Designing a minibinder for a Myxococcales carrier domain

The target is a carrier domain-containing protein from Myxococcales.

Target sequence: MAVTRESLLAFLSKRTRADLTKVDDTAALFSSGVVDSFELASLMVWLEKQTGARINPSDITVDNLDSIARILAYASSR

Starting binder sequence: SDEEEEALEEFVRRVAKAYKKRLAKLSPEERREAERRVAAQVERARAAGFSRRLLANPAFRFFLRLFDLLRNQ

Predicted structure:
Amino acid sequence: MAVTRESLLAFLSKRTRADLTKVDDTAALFSSGVVDSFELASLMVWLEKQTGARINPSDITVDNLDSIARILAYASSR
Amino acid sequence: SDEEEEALEEFVRRVAKAYKKRLAKLSPEERREAERRVAAQVERARAAGFSRRLLANPAFRFFLRLFDLLRNQ
């Protein structure tokens, strides 16, 4: 299965309190506090299901995950 | 769903195991502050419909404390 911008935005909009359809794909999500730790955990589990691969705990970093663009790049590398 | 919550529990156990030593190094004040922030996150998850069983799970609460501390690095 593939992670797409559309499916990622649908997931995040359902699981977060922010309207992410208006957020620039490079805007900070976790370091800004827009997305909290619980929402990140939910995203990680969702990514494992979509990619079919386990996420290494060391990959849970701002560099890999702190924007829509970074999440999409991380998911495509899986 | 029950399947989703089971996957979340397994994931957070993996992460908690990997980061156990880092959380053991927290000062008492750091632990209290992290616990206050976790409580707010747990309440948001409860409002979103996650079960009380998941929200009380020690590994899950451990993950929330860990990430809250790491986001500022």

All structures and effects of substitutions described here are computer predictions, not measurements.

Problem 1. The starting binder is the first template, the design to beat. What does V15W in its first helix do? Solution. It is predicted to impair binding. V15 rests against target P57, while tryptophan touches both P57 and target I60. The extra contact does not explain the loss, though the bulky ring may fit awkwardly. V15 stays.

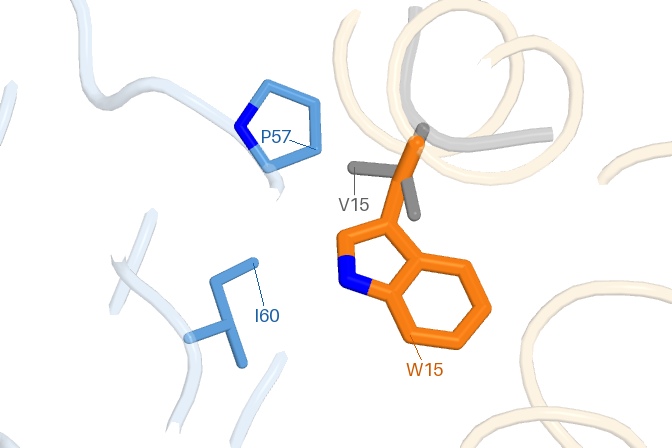
V15W beside target P57 and I60, with the old side chain gray, the new one orange and target residues blue. In every panel, a dashed line is a polar contact in that particular model; a bond that most other predictions lack is treated as absent in the text.

Problem 2. How does E4D+R44K, in helices 1 and 2, compare with the template? Solution. Predicted binding is about the same. Binder position 4 trades a salt bridge with target R15 for one with K49, and lysine keeps the arginine's bridge to target D36. Preserving the charges may be enough here. Neither substitution is kept.

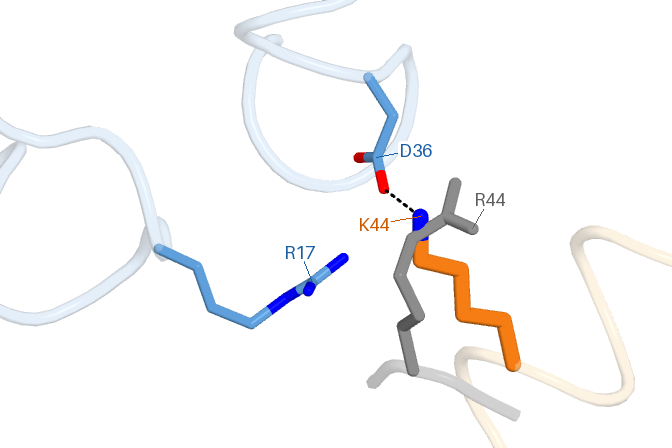
R44K with target R17 and D36.

Problem 3. What follows from Y19H in helix 1? Solution. The design is expected to bind about as well as the template, which stands. Tyrosine lies against target P57 and hydrogen-bonds to its backbone, whereas histidine only grazes target P57 and S58. This suggests that the tyrosine's contacts bring little net benefit.

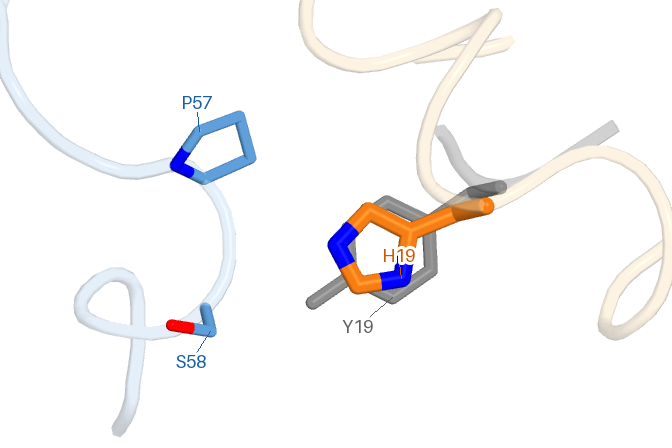
Y19H near target P57 and S58.

Problem 4. R14H+F67L alters helices 1 and 4. How does it fare? Solution. Predicted binding is far weaker, and the pair is dropped. In the template, R14 forms a salt bridge with target E48, lies along target R54 and hydrogen-bonds to the backbone of target I55. Binder F67 sits against target F30, S37 and L40. The variant cannot be placed reliably on the target, and the effects of its two smaller side chains cannot be separated.

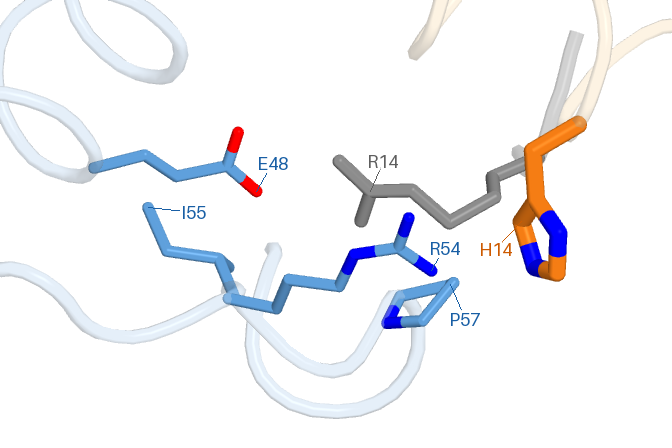
R14H laid onto the template's pose, with target E48, R54, I55 and P57.

Problem 5. Does reversing a charge in helix 1 with E10K matter? Solution. It leaves predicted binding essentially unchanged. E10 pairs with target R54 but also sits near the negative target E48, while lysine makes no lasting contact. Losing an attraction and a repulsion together may even out. The template keeps E10.

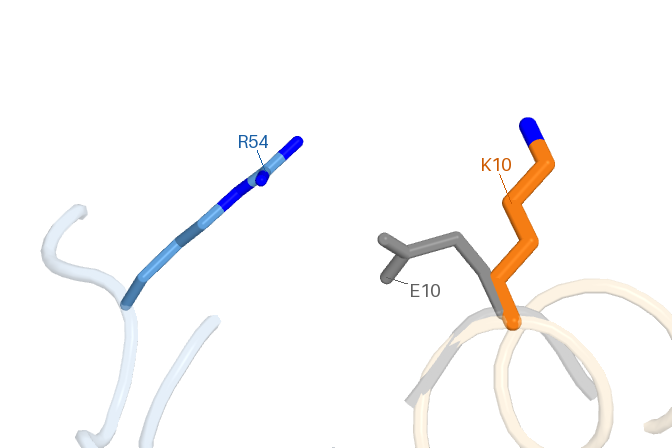
E10K with target R54.

Problem 6. What is the effect of F67W in helix 4? Solution. This design is expected to be a much stronger binder, and it becomes the template. Tryptophan retains the contacts with target F30, S37 and L40 and extends to I60, T61 and V62. Its larger ring probably covers this mostly hydrophobic patch more fully, outweighing losses elsewhere that include the salt bridge from binder E4 to target R15.

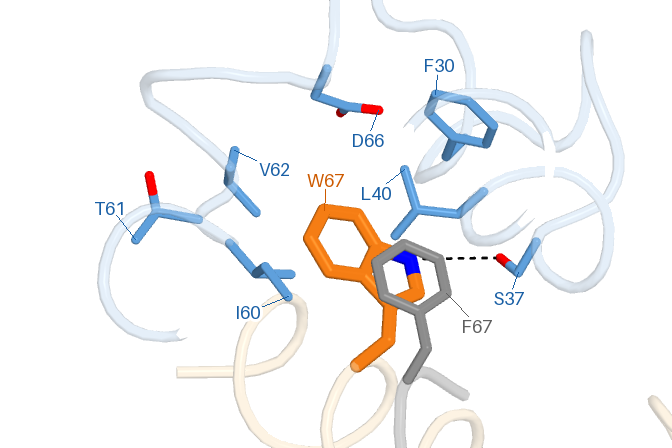
F67W among target F30, S37, L40, I60, T61, V62 and D66.

Problem 7. F50Y adds a hydroxyl to a binder loop. What happens? Solution. Predicted binding hardly moves, so the template is retained. Both rings lie against target F38 and E39, and tyrosine adds hydrogen bonds to target R15, E39 and S42. These may only repay the cost of taking the polar groups out of water.

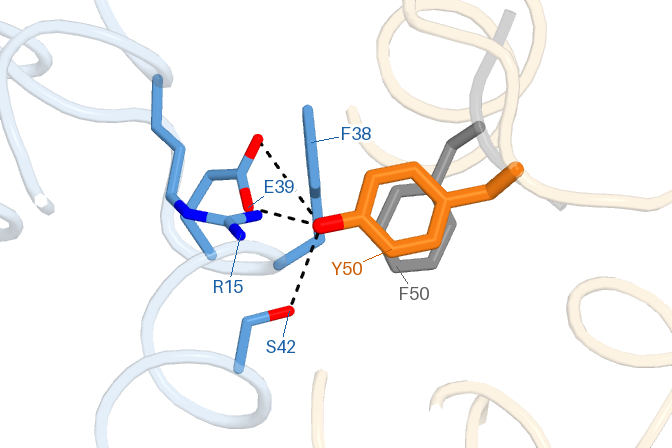
F50Y with target R15, F38, E39 and S42.

Problem 8. What comes of exchanging positive side chains in helix 1 with R14K? Solution. The exchange is predicted to impair binding severely, and R14 stays. No dependable bound arrangement emerges, so positive charge alone appears insufficient. Arginine's longer reach and flat, hydrogen-bonding tip may be what let it engage target E48, R54 and the I55 backbone together.

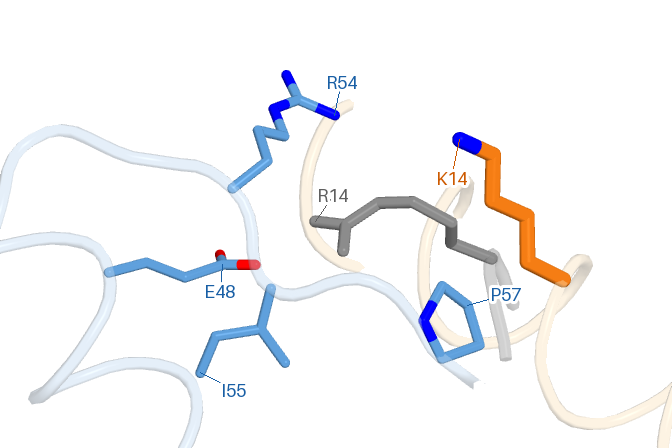
R14K superimposed on the template's pose, beside target E48, R54, I55 and P57.

Problem 9. How does L8E+F60E, in helices 1 and 4, perform? Solution. A far weaker binder is expected, and the design is discarded. L8 contacts target A41, S42 and V45, while binder F60 just brushes target F38 and A41. The variant's placement is uncertain. Putting charges against this largely nonpolar surface is probably costly, but either substitution could be responsible.

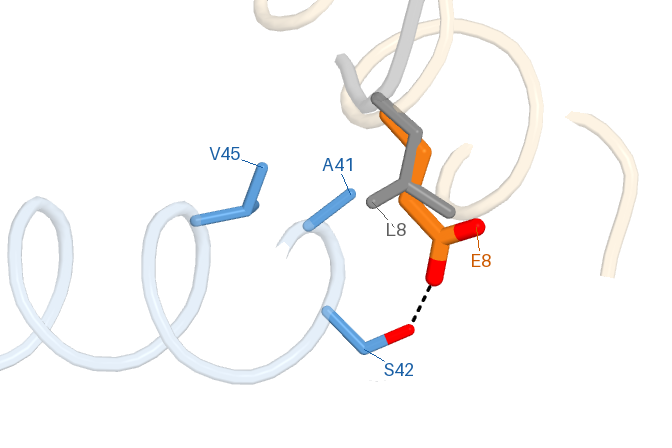
L8E with target A41, S42 and V45.

Problem 10. What does Y19R do in helix 1? Solution. Predicted binding is weaker, so it is not adopted. Like tyrosine, arginine touches target P57 and hydrogen-bonds to its backbone, and the bridge from binder E4 to target R15 even returns. The contacts do not account for the decline.

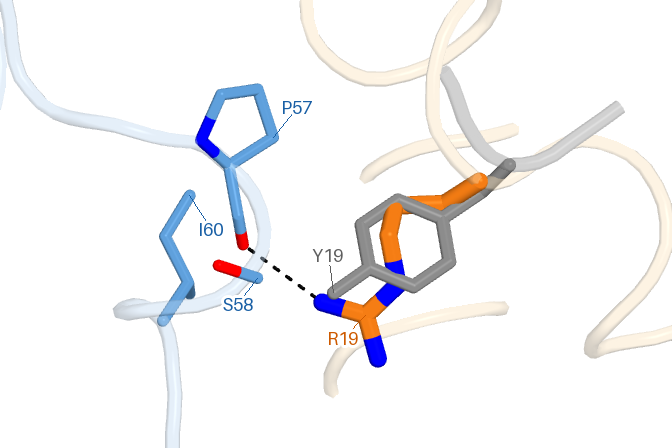
Y19R near target P57, S58 and I60.

Problem 11. V12I+R14I puts two isoleucines in helix 1. What is the result? Solution. The pair is predicted to impair binding greatly and is set aside. V12 has only a glancing contact with target A41, whereas R14 makes a salt bridge and a backbone hydrogen bond that isoleucine cannot. Given R14K, losing arginine is the likelier cause, although the variant has no trustworthy bound structure and V12I is not tested alone.

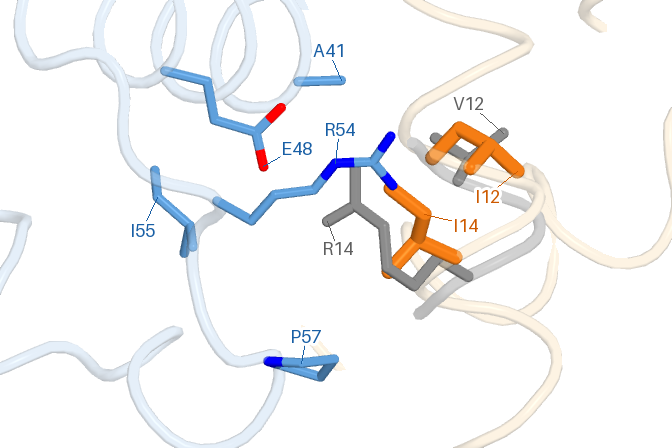
V12I+R14I laid onto the template's pose, with target A41, E48, R54, I55 and P57.

Problem 12. How does L8I+F50Y, in helix 1 and the loop, compare? Solution. It is predicted to improve binding, and both substitutions enter the template. Where leucine touches target A41, S42 and V45, isoleucine here touches only S42. Y50 keeps the ring contacts and hydrogen-bonds to target S42 and the F38 backbone. Binder E4 also regains target R15, and binder F11 reaches target E48. Since F50Y alone is neutral, the gain seems to need I8, perhaps through a shift in how helix 1 sits.

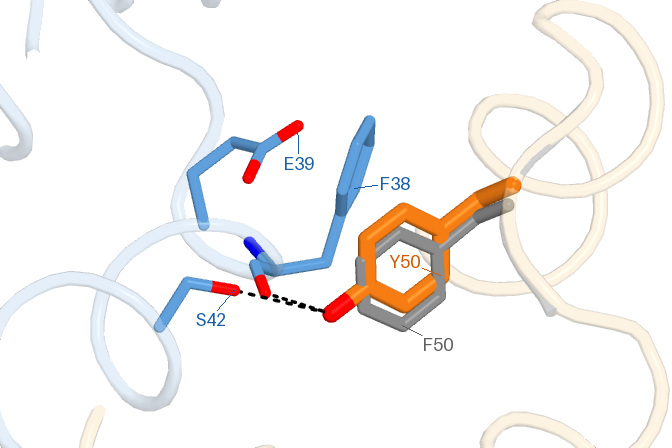
F50Y with target F38, E39 and S42.

Problem 13. What happens with Y19N in helix 1? Solution. Predicted binding is stronger, and N19 is carried forward. Asparagine gives up the hydrogen bond to the target P57 backbone and scarcely reaches that residue, while binder Q41 and R44 settle against target D36. A small side chain may let the binder seat better elsewhere, but the local contacts do not explain the gain.

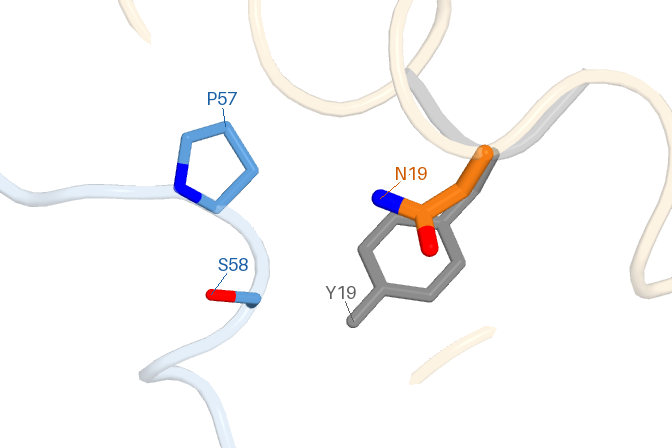
Y19N beside target P57 and S58.

Problem 14. How does the template respond to A45E in helix 2? Solution. The result is expected to be a much weaker binder, so alanine remains. Both residues touch target F38, but glutamate brings a negative charge close to target D36, and binder Q41 loses its hydrogen bond to that aspartate. Charge repulsion is a plausible cause.

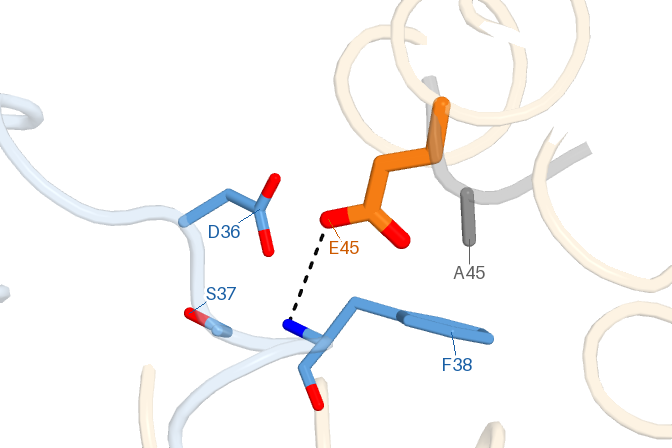
A45E with target D36, S37 and F38.

Problem 15. What follows from F11H+Q41E in helices 1 and 2? Solution. Predicted binding is far weaker, and neither is kept. F11 nestles against hydrophobic target M44, V45, I55 and I60. Binder Q41 hydrogen-bonds to target D36 and the backbone of S37 and F38. The variant finds no convincing position. Histidine may be too polar for its patch and glutamate may repel target D36, but their separate effects are unknown.

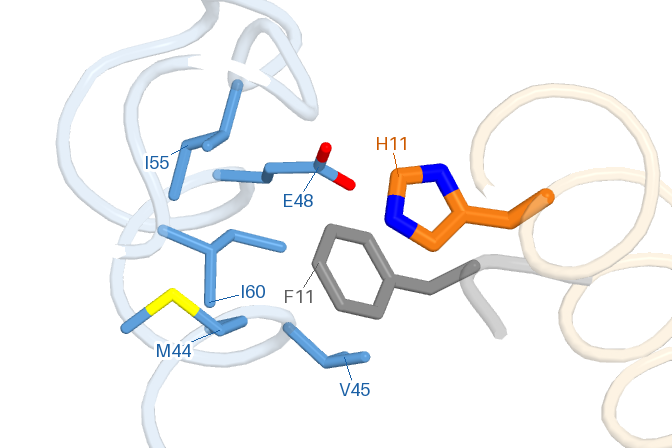
F11H overlaid on the template's pose, among target M44, V45, E48, I55 and I60.

Problem 16. Y50F restores the original loop residue. What does that do? Solution. No real change in binding is predicted, and Y50 stays. Phenylalanine still lies against target F38 and E39 but cannot hydrogen-bond to target E39 and S42. The hydroxyl again seems dispensable, supporting L8I as the source of the gain in design 12.

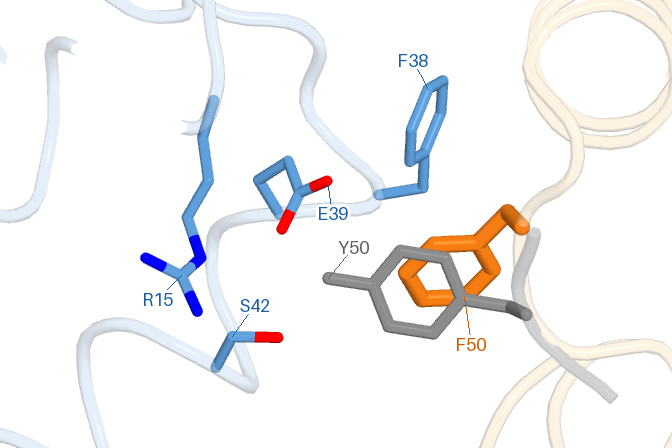
Y50F with target R15, F38, E39 and S42.

Problem 17. How does F63E+W67F in helix 4 fare? Solution. It is predicted to impair binding sharply and is rejected. F63 contacts target L40, A41 and I60, whereas glutamate finds no stable partner. At binder position 67, phenylalanine touches only target S37 and L40, giving up F30, I60, T61 and V62. Both substitutions remove hydrophobic contact, but design 6 suggests that losing tryptophan could suffice, leaving the cost of F63E uncertain.

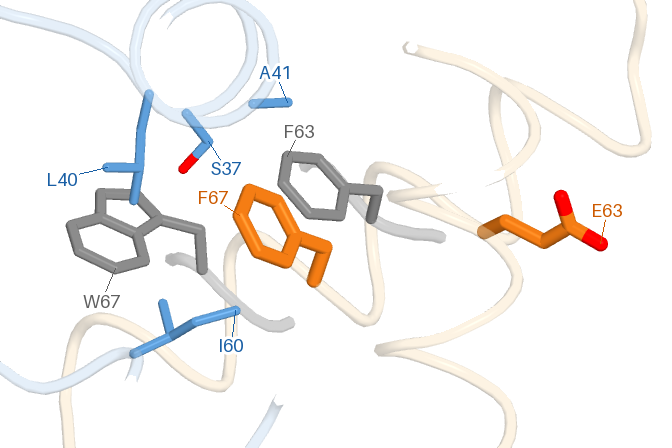
F63E+W67F with the old binder laid onto the new pose, near target S37, L40, A41 and I60.

Problem 18. What is the effect of W67Y in helix 4? Solution. Predicted binding is much weaker, so W67 is retained. Tyrosine reaches only target S37 and L40, and binder Q41 loses its hydrogen bond to the target F38 backbone. A single ring with a polar tip apparently cannot replace tryptophan's broad surface.

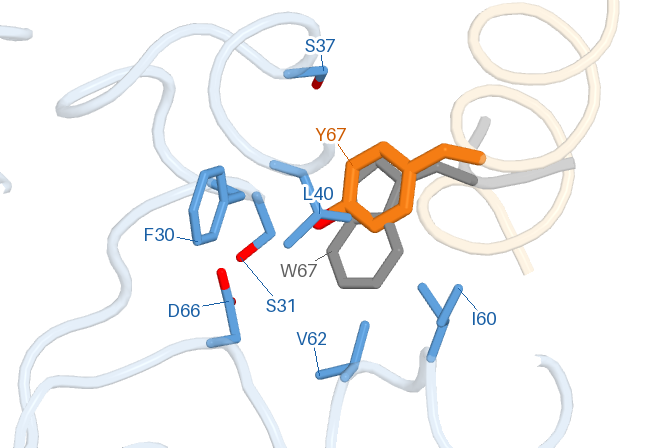
W67Y among target F30, S31, S37, L40, I60, V62 and D66.

The best overall is design 13, which carries L8I+Y19N+F50Y+F67W and is expected to be a far stronger binder than the starting sequence.

Final binder sequence: SDEEEEAIEEFVRRVAKANKKRLAKLSPEERREAERRVAAQVERARAAGYSRRLLANPAFRFFLRLWDLLRNQ

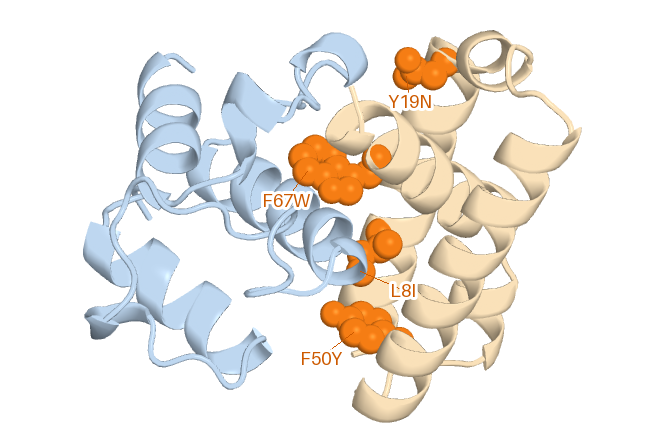
The final complex, with the target pale blue, the binder pale orange and the side chains changed from the start as orange spheres.

The predictions favor a binder that covers this target's hydrophobic surface and places specific polar groups around it. The clearest preferences are tryptophan at position 67, spanning target F30, L40 and I60 through V62, and arginine at position 14, paired with target E48. Smaller aromatic rings at 67 and lysine at 14 are best avoided, however conservative they look.

The modelled interface also rests on binder F11 against target M44, V45, I55 and I60, binder F63 against target L40, A41 and I60, and binder Q41 hydrogen-bonding around target D36 through F38. Nonpolar rings at 11 and 63 and a neutral amide at 41 appear suitable, though the evidence comes only from paired substitutions. Alanine suits position 45, beside target F38, where glutamate comes too near target D36.

Isoleucine appears favored at binder position 8, and asparagine at 19, where arginine is disfavored. Valine is preferred to tryptophan at 15, while position 50 accepts phenylalanine or tyrosine. Added contacts or hydrogen bonds do not by themselves ensure stronger predicted binding, and every design that introduces glutamate at the interface is predicted to bind far more weakly.